# Mutating a minibinder against a bacterial AraC-like DNA-binding protein

The target is a bacterial AraC-like DNA-binding protein.

Target sequence: MLRLIEADLDRDLSLAVLADESGYSRSHFLRMFRSATGFTPHQYLVFRRIEKAKSLMKNSKATLVEIALDCGFSSHAHFTRVFQRTLNVAPSYFRRHL

Starting binder sequence: SPEKELEEMEEEMKELKKELKELVKEYKKAQAAAESSGDSDGDHDEKELIQIADEIQKVQVEIIKQRVKIFLLKIKQQKQ

Modelled complex:
Amino acid sequence: MLRLIEADLDRDLSLAVLADESGYSRSHFLRMFRSATGFTPHQYLVFRRIEKAKSLMKNSKATLVEIALDCGFSSHAHFTRVFQRTLNVAPSYFRRHL
Amino acid sequence: SPEKELEEMEEEMKELKKELKELVKEYKKAQAAAESSGDSDGDHDEKELIQIADEIQKVQVEIIKQRVKIFLLKIKQQKQ
Repeated sequence: MLRLIEADLDRDLSLAVLADESGYSRSHFLRMFRSATGFTPHQYLVFRRIEKAKSLMKNSKATLVEIALDCGFSSHAHFTRVFQRTLNVAPSYFRRHL
Repeated sequence: SPEKELEEMEEEMKELKKELKELVKEYKKAQAAAESSGDSDGDHDEKELIQIADEIQKVQVEIIKQRVKIFLLKIKQQKQ
């Protein structure tokens, strides 16, 4: 179960599976998850996507558009907003100062 | 031994929270220093702030990962 979470969080279905295995309703599972962790499962996925994006910026020459799509964001604009909210700097500015 | 694994996770959590507190203090110091130097070309100051913010975010992610692991382990132990 823990290995599935770490391996498949880029694929949102793992949380539905975890809720079903728990024996709780999905809504009850999400409330318990948020109470215990401080985050919704979606917020946790977003943090993991930003972590992957930072790694790609450091370790590749991919463009920010390519990185956004590879990390599962719907667009470069969406990625930029989330990145700025998380790190308080634009992705291009962050990459320039790596 | 799930119980031993949980104890190790809780101890690691304490260390991560301690590291986060230290990084936040470091960030505030760097931010205040950058504001005091004011009008200079602040590429060094900006790079330092970005590096600390990156470390803060990395530690925050690890804390969240550990909370998720602990939550799921406790659920598995109780529901079987």

Every structure here is computed, so read each effect on binding as a prediction rather than a measurement.

## Gln57Ser and Lys58Thr

Is the Gln57Ser, Lys58Thr candidate predicted to bind more tightly than the starting binder? Yes, much more tightly.

Binder Gln57 hydrogen-bonds to target Lys54 and rests against Thr86 and Leu87, while binder Lys58 only grazes Lys54. Ser57 gives up Thr86, but both new residues hydrogen-bond to target Glu51 and Lys54. Nearby, binder Asp54 gains a salt bridge to target Lys58. Short hydroxyl side chains seem to suit this charged patch, though neither mutation can be credited alone. This candidate becomes the template, the best design so far, on which further mutations are made.

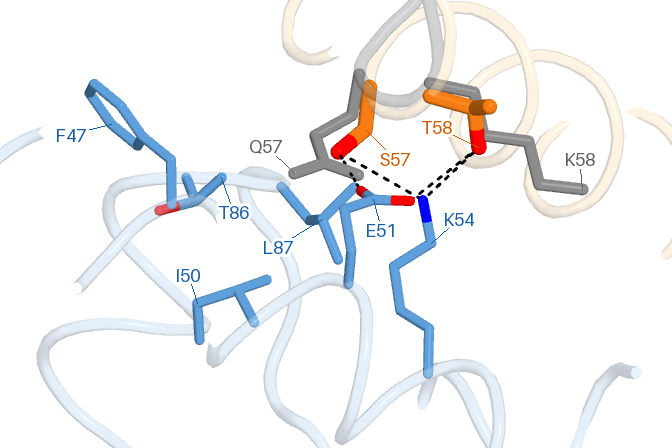
Gln57Ser and Lys58Thr near target Glu51, Lys54, Thr86 and Leu87, with old side chains gray, new ones orange and target residues blue. The close-ups each come from a single predicted structure, whose polar contacts are dashed; the discussion ignores those that don't recur across predictions.

## Ile75His and Lys79Gln

What happens to binding with Ile75His and Lys79Gln? It is predicted to get far weaker than the template's.

Binder Ile75 nestles among target Ser22, Tyr24, Phe29 and Met32, of which histidine keeps only Tyr24. Binder Lys79 lies against target Ser22, which glutamine hardly reaches. A polar ring may fit this largely hydrophobic surface poorly. The template stays.

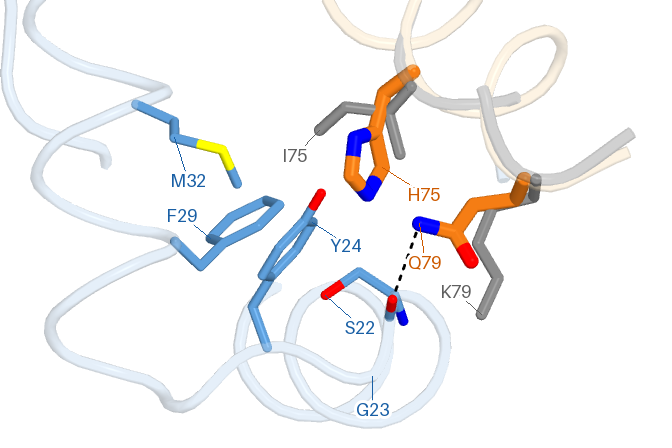
Ile75His and Lys79Gln beside target Ser22, Tyr24, Phe29 and Met32.

## Lys47Arg and Phe71Trp

Do Lys47Arg and Phe71Trp do anything to binding at all? Yes, they weaken it in the model.

Either side chain at binder position 47 just brushes target His97 and Leu98. Trp71 keeps phenylalanine's contacts with target Phe29, Met32, Phe33 and Ala36 and adds Thr37. However, binder Thr58 loses its hydrogen bond to target Glu51, and binder Lys65 leaves target Tyr44. The larger ring may nudge the helix out of place. Neither mutation is kept.

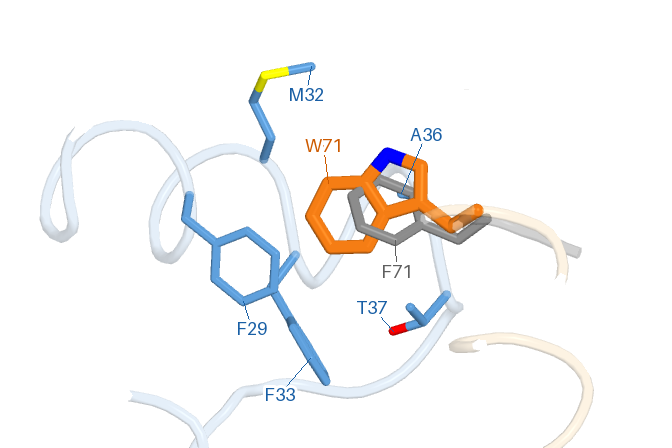
Phe71Trp among target Phe29, Met32, Phe33, Ala36 and Thr37.

## Phe71Ile and Ile75Val

Do Phe71Ile and Ile75Val hurt binding? Yes, predicted binding suffers badly.

Binder Ile71 still meets target Met32 and Ala36 but misses the rings of Phe29 and Phe33. Binder Val75 keeps target Ser22 and Tyr24 but loses Phe29 and Met32. Both replacements are hydrophobic, which suggests that reach and shape matter here too. The template is unchanged.

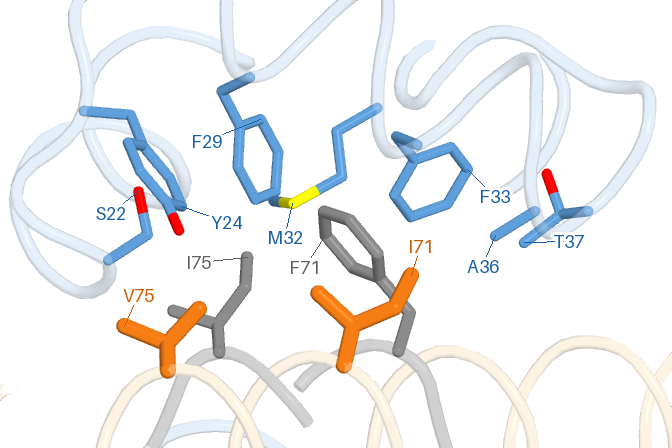
Phe71Ile and Ile75Val with target Ser22, Tyr24, Phe29, Met32, Phe33 and Ala36.

## Ser57Ala and Ile75Thr

What do Ser57Ala and Ile75Thr do to affinity for the target? They lower the computed affinity sharply.

Alanine removes the hydroxyl from binder Ser57, a hydrogen-bond partner of target Glu51 and Lys54. Threonine is smaller and more polar than binder Ile75, which lies against target Phe29 and Met32. Either could be costly, but this candidate cannot be placed reliably on the target, so its contacts are unknown. It is set aside.

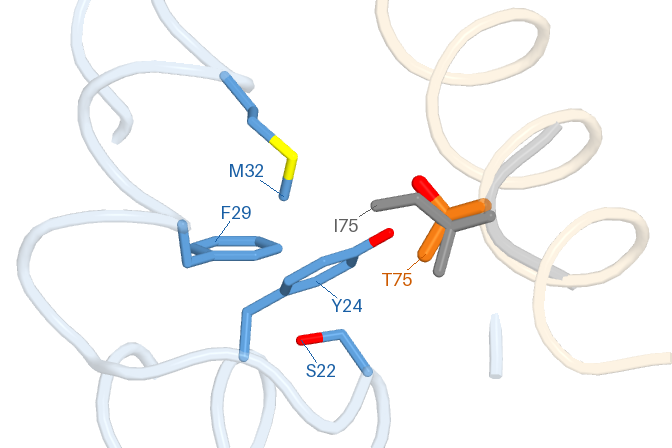
Ile75Thr with target Ser22, Tyr24, Phe29 and Met32.

## Lys47Met and Ser57Ile

Does the Lys47Met, Ser57Ile candidate bind more tightly than the template? No, its binding is expected to be much weaker.

Binder Met47 settles against target His97, which lysine only skims, but binder Glu46 and Ile50 lose their hold on that histidine. Binder Ile57 touches target Thr86 and Leu87 and lacks serine's hydrogen bonds to Glu51 and Lys54. Losing a polar partner for those charges plausibly contributes. Both mutations are dropped.

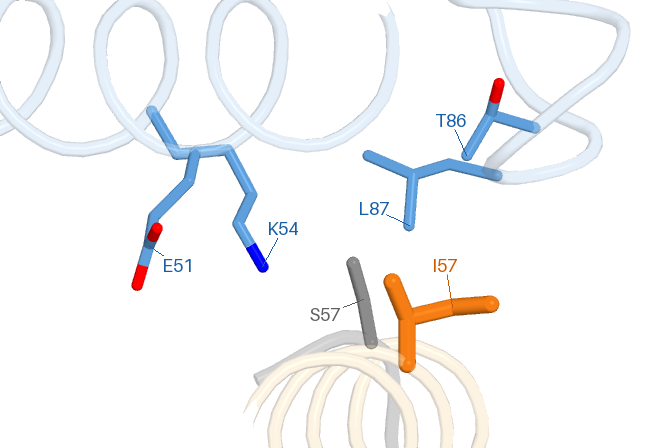
Ser57Ile near target Glu51, Lys54, Thr86 and Leu87.

## Val61Ile and Ile64Leu

What happens to binding if we go with Val61Ile and Ile64Leu? Very little; the prediction is roughly unchanged.

Binder position 61 still leans on target Glu51, and position 64 on target Phe39, Tyr44 and Phe47. Target Glu51 loses its hydrogen bonds to binder Ser57 and Thr58 and sits near binder Glu62, but gains a salt bridge with binder Lys65. These shifts may offset each other, and the template stands.

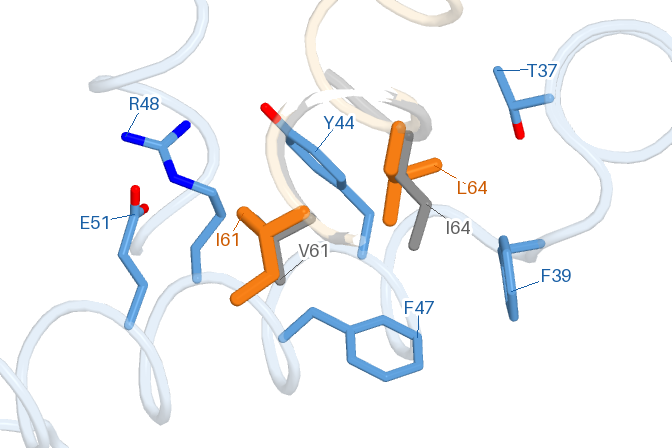
Val61Ile and Ile64Leu beside target Phe39, Tyr44, Phe47 and Glu51.

## Lys47Arg and Arg67Gly

Do Lys47Arg and Arg67Gly affect binding at all? Yes, they greatly weaken predicted binding.

Binder Arg47 makes fuller contact with target His97 than lysine does. Binder Arg67 rests on target Thr37, whereas glycine scarcely reaches Ala36 or Thr37. Glycine also tends to destabilize helices, which could matter because this helix carries almost the whole interface. The candidate is not carried forward.

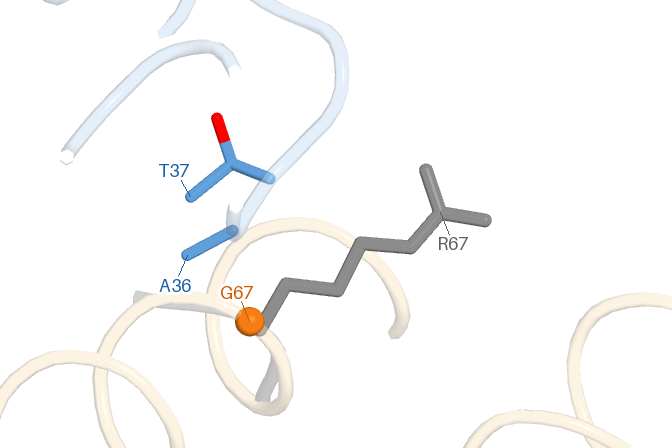
Arg67Gly next to target Ala36 and Thr37.

## Asp43Gln and Phe71Val

Do Asp43Gln and Phe71Val hurt binding? Yes, severely, according to the model.

Binder Asp43 only brushes target His97, and glutamine finds no lasting partner. Binder Val71 retains target Ala36 but loses Phe29, Met32 and Phe33. That lost hydrophobic packing is the likelier cause. The template keeps both original residues.

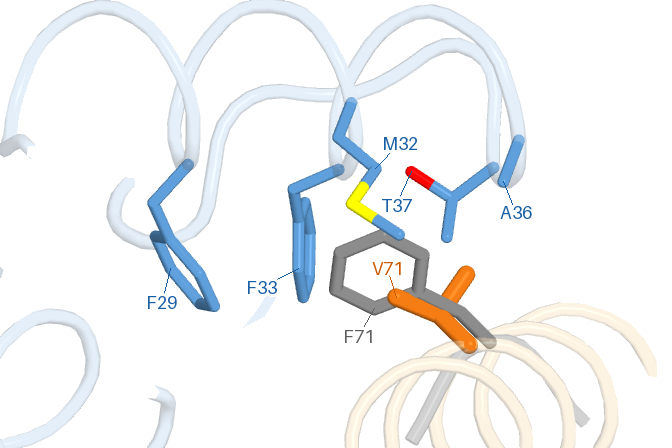
Phe71Val with target Phe29, Met32, Phe33 and Ala36.

## Arg67Lys and Phe71Glu

What do Arg67Lys and Phe71Glu do to affinity? They are predicted to lower it.

Binder Lys67 preserves arginine's contact with target Thr37. Binder Glu71 reaches target Met32 and Ala36 but gives up Phe29 and Phe33, again pointing to the value of the phenyl ring. The contacts do not clearly explain why this candidate suffers less than those with Ile71 or Val71. Neither mutation is retained.

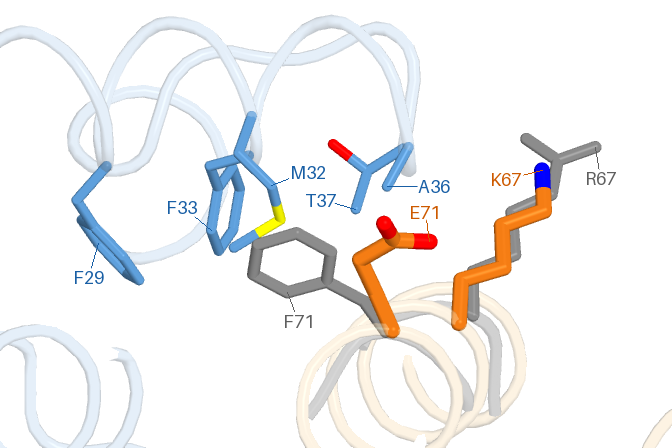
Arg67Lys and Phe71Glu near target Phe29, Met32, Phe33, Ala36 and Thr37.

## Asp54Trp and Val68Ala

Does the Asp54Trp, Val68Ala candidate bind more tightly than the template? No, modeled binding is weaker.

Binder Trp54 keeps a backbone hydrogen bond and spreads over target Lys54, Lys58, Phe94 and Leu98, but forfeits aspartate's salt bridges to the lysines. Binder Ala68 keeps target Phe33 while losing valine's contacts with Thr37 and Tyr44. Tryptophan's added surface apparently cannot repay these losses, so the template remains.

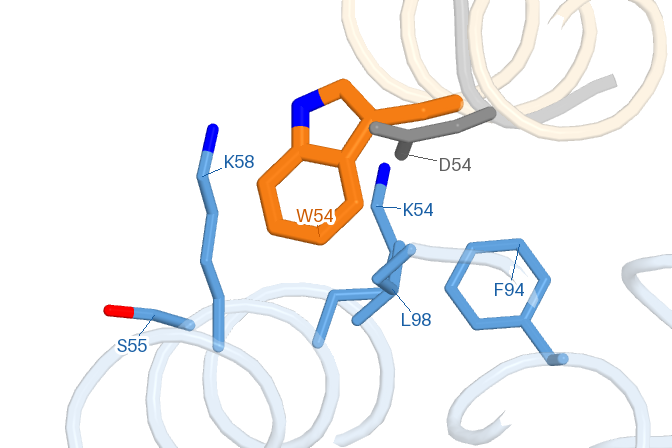
Asp54Trp beside target Lys54, Lys58, Phe94 and Leu98.

## Lys65Glu and Val68Ile

What happens to binding with Lys65Glu and Val68Ile? It is predicted to improve.

Binder Lys65 lies on target Tyr44 and Arg48, bringing positive charges together. Glu65 instead forms a salt bridge with Arg48 and a hydrogen bond with Tyr44, although it approaches the like charge of target Glu6. Binder Ile68 keeps valine's contacts with target Phe33, Thr37 and Tyr44 and adds Leu2. Better charge matching and fuller packing may both help. This candidate becomes the template.

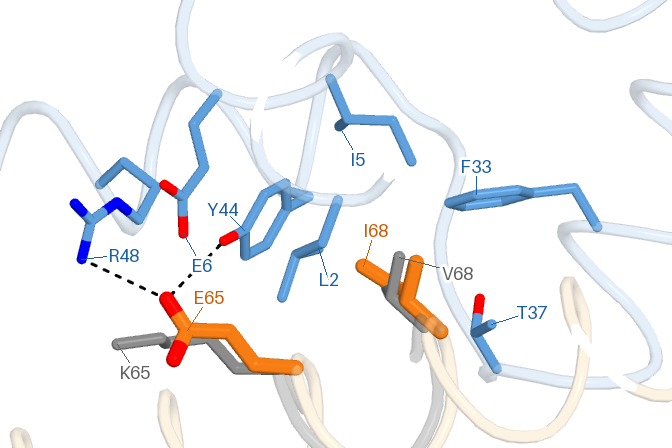
Lys65Glu and Val68Ile among target Leu2, Glu6, Phe33, Thr37, Tyr44 and Arg48.

## Ser57Asp and Leu72Phe

Do Ser57Asp and Leu72Phe do anything to binding? Not really; the pair is predicted to be neutral.

Binder Asp57 trades serine's hydrogen bonds for a salt bridge with target Lys54, but sits close to the negative target Glu51, which also loses its bond to binder Thr58. At binder position 72, leucine touches target Met1 and Ile5, while phenylalanine meets Leu18, Phe29 and Phe33. Gains and losses seem to balance, and the template is kept.

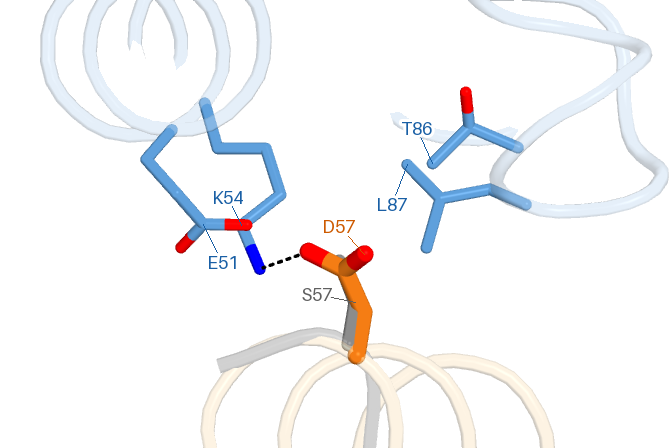
Ser57Asp near target Glu51, Lys54 and Leu87.

## Gln51Lys and Lys79Gln

Do Gln51Lys and Lys79Gln hurt binding? No, computed binding is essentially unchanged.

Binder position 51 has no consistent contact with either side chain, nor does Lys79 in this template. Gln79 touches target Ser22 and hydrogen-bonds to the backbone of Glu21 and Ser22. Such bonds from the binder's terminal loop may be too exposed to add much. The mutations are not adopted.

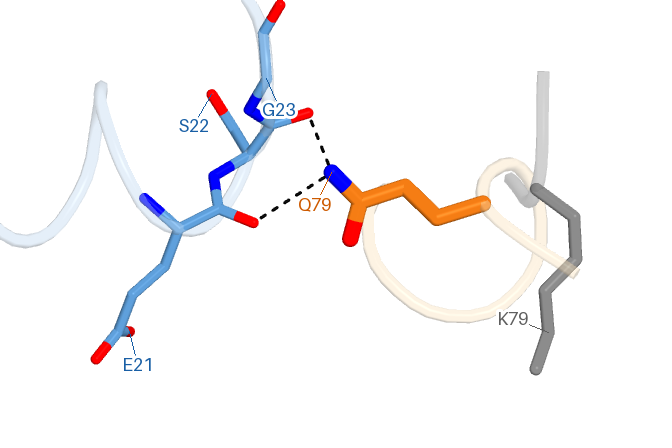
Lys79Gln beside target Glu21, Ser22 and Gly23.

## Lys47Leu and Leu72Met

What do Lys47Leu and Leu72Met do to affinity? They lower it in the model.

Binder Leu47 touches target His97, as lysine does in this template. Binder Met72 keeps target Met1 and exchanges Ile5 for Phe29 and Phe33. Elsewhere, binder Glu46 parts from target His97, and binder Ser57 loses its hydrogen bond to target Lys54. These indirect losses may account for the decline. The template stays.

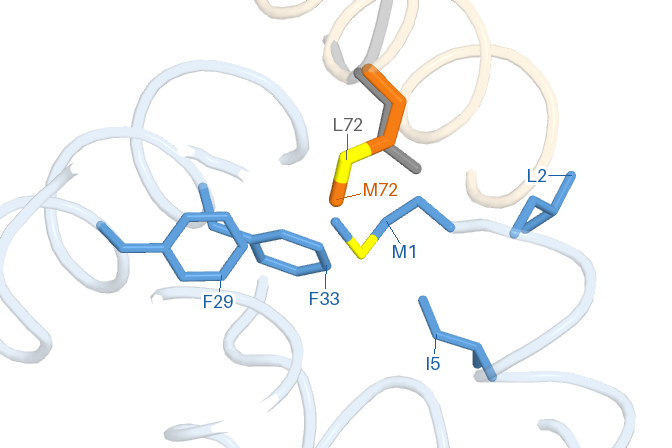
Leu72Met among target Met1, Ile5, Phe29 and Phe33.

## Lys47Gly and Ile75Asn

Does the Lys47Gly, Ile75Asn candidate bind more tightly than the template? No, predicted binding is far weaker.

Binder Gly47 nearly loses touch with target His97. Binder Ile75 sits against target Ser22 and Met32, whereas asparagine only skims Tyr24 and Met32, and binder Gln78 loses its hydrogen bond to target Tyr24. Poorer packing and a less stable helix may both contribute. Neither mutation is kept.

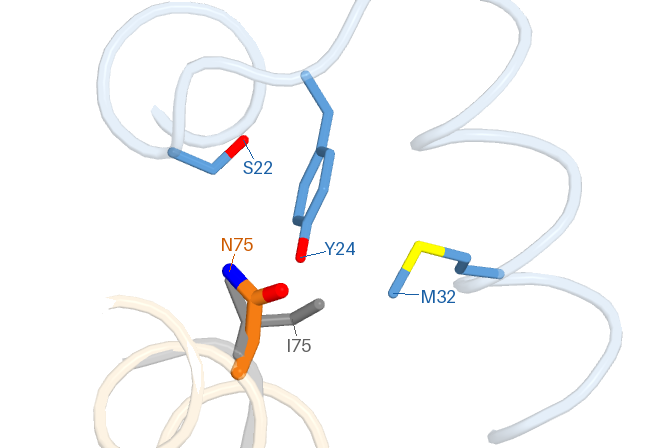
Ile75Asn near target Ser22, Tyr24 and Met32.

## The final design and what the target favors

The best design carries Gln57Ser, Lys58Thr, Lys65Glu and Val68Ile. It is predicted to bind far better than the starting binder, and its interface is modeled with confidence.

Final binder sequence: SPEKELEEMEEEMKELKKELKELVKEYKKAQAAAESSGDSDGDHDEKELIQIADEISTVQVEIIEQRIKIFLLKIKQQKQ

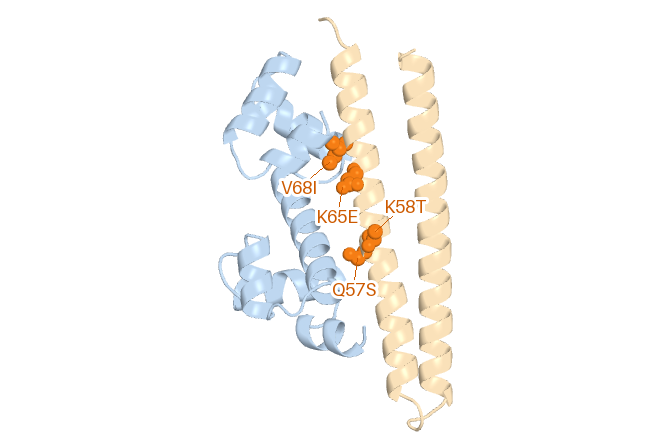
The whole final complex, with the target pale blue, the binder pale orange and the side chains that differ from the start as orange spheres.

The predictions favor a binder whose second helix combines a hydrophobic stretch with well-matched polar groups. Binder Phe71 covers target Phe29, Met32, Phe33 and Ala36, with binder Ile75 against target Ser22 and Met32. Every candidate that replaces either residue fares worse, although each also carries another mutation. Sizable aliphatic side chains at binder positions 64 and 68 extend this surface toward target Tyr44.

In the polar stretch, the predictions favor small hydrogen-bonding residues at binder positions 57 and 58, facing target Glu51 and Lys54. They also favor acidic residues at binder position 54, opposite target Lys54 and Lys58, and at binder position 65, opposite target Arg48. Binder Glu46 and Ile50 hold the far end around target Tyr93 and His97, but no candidate tests them.

Binder positions 51 and 79 appear tolerant, and conservative changes at 61 and 64 make little difference together. The predictions argue against shrinking or enlarging binder Phe71, putting smaller or polar residues at 75, removing the polar group at 57, and introducing glycine into the binding helix.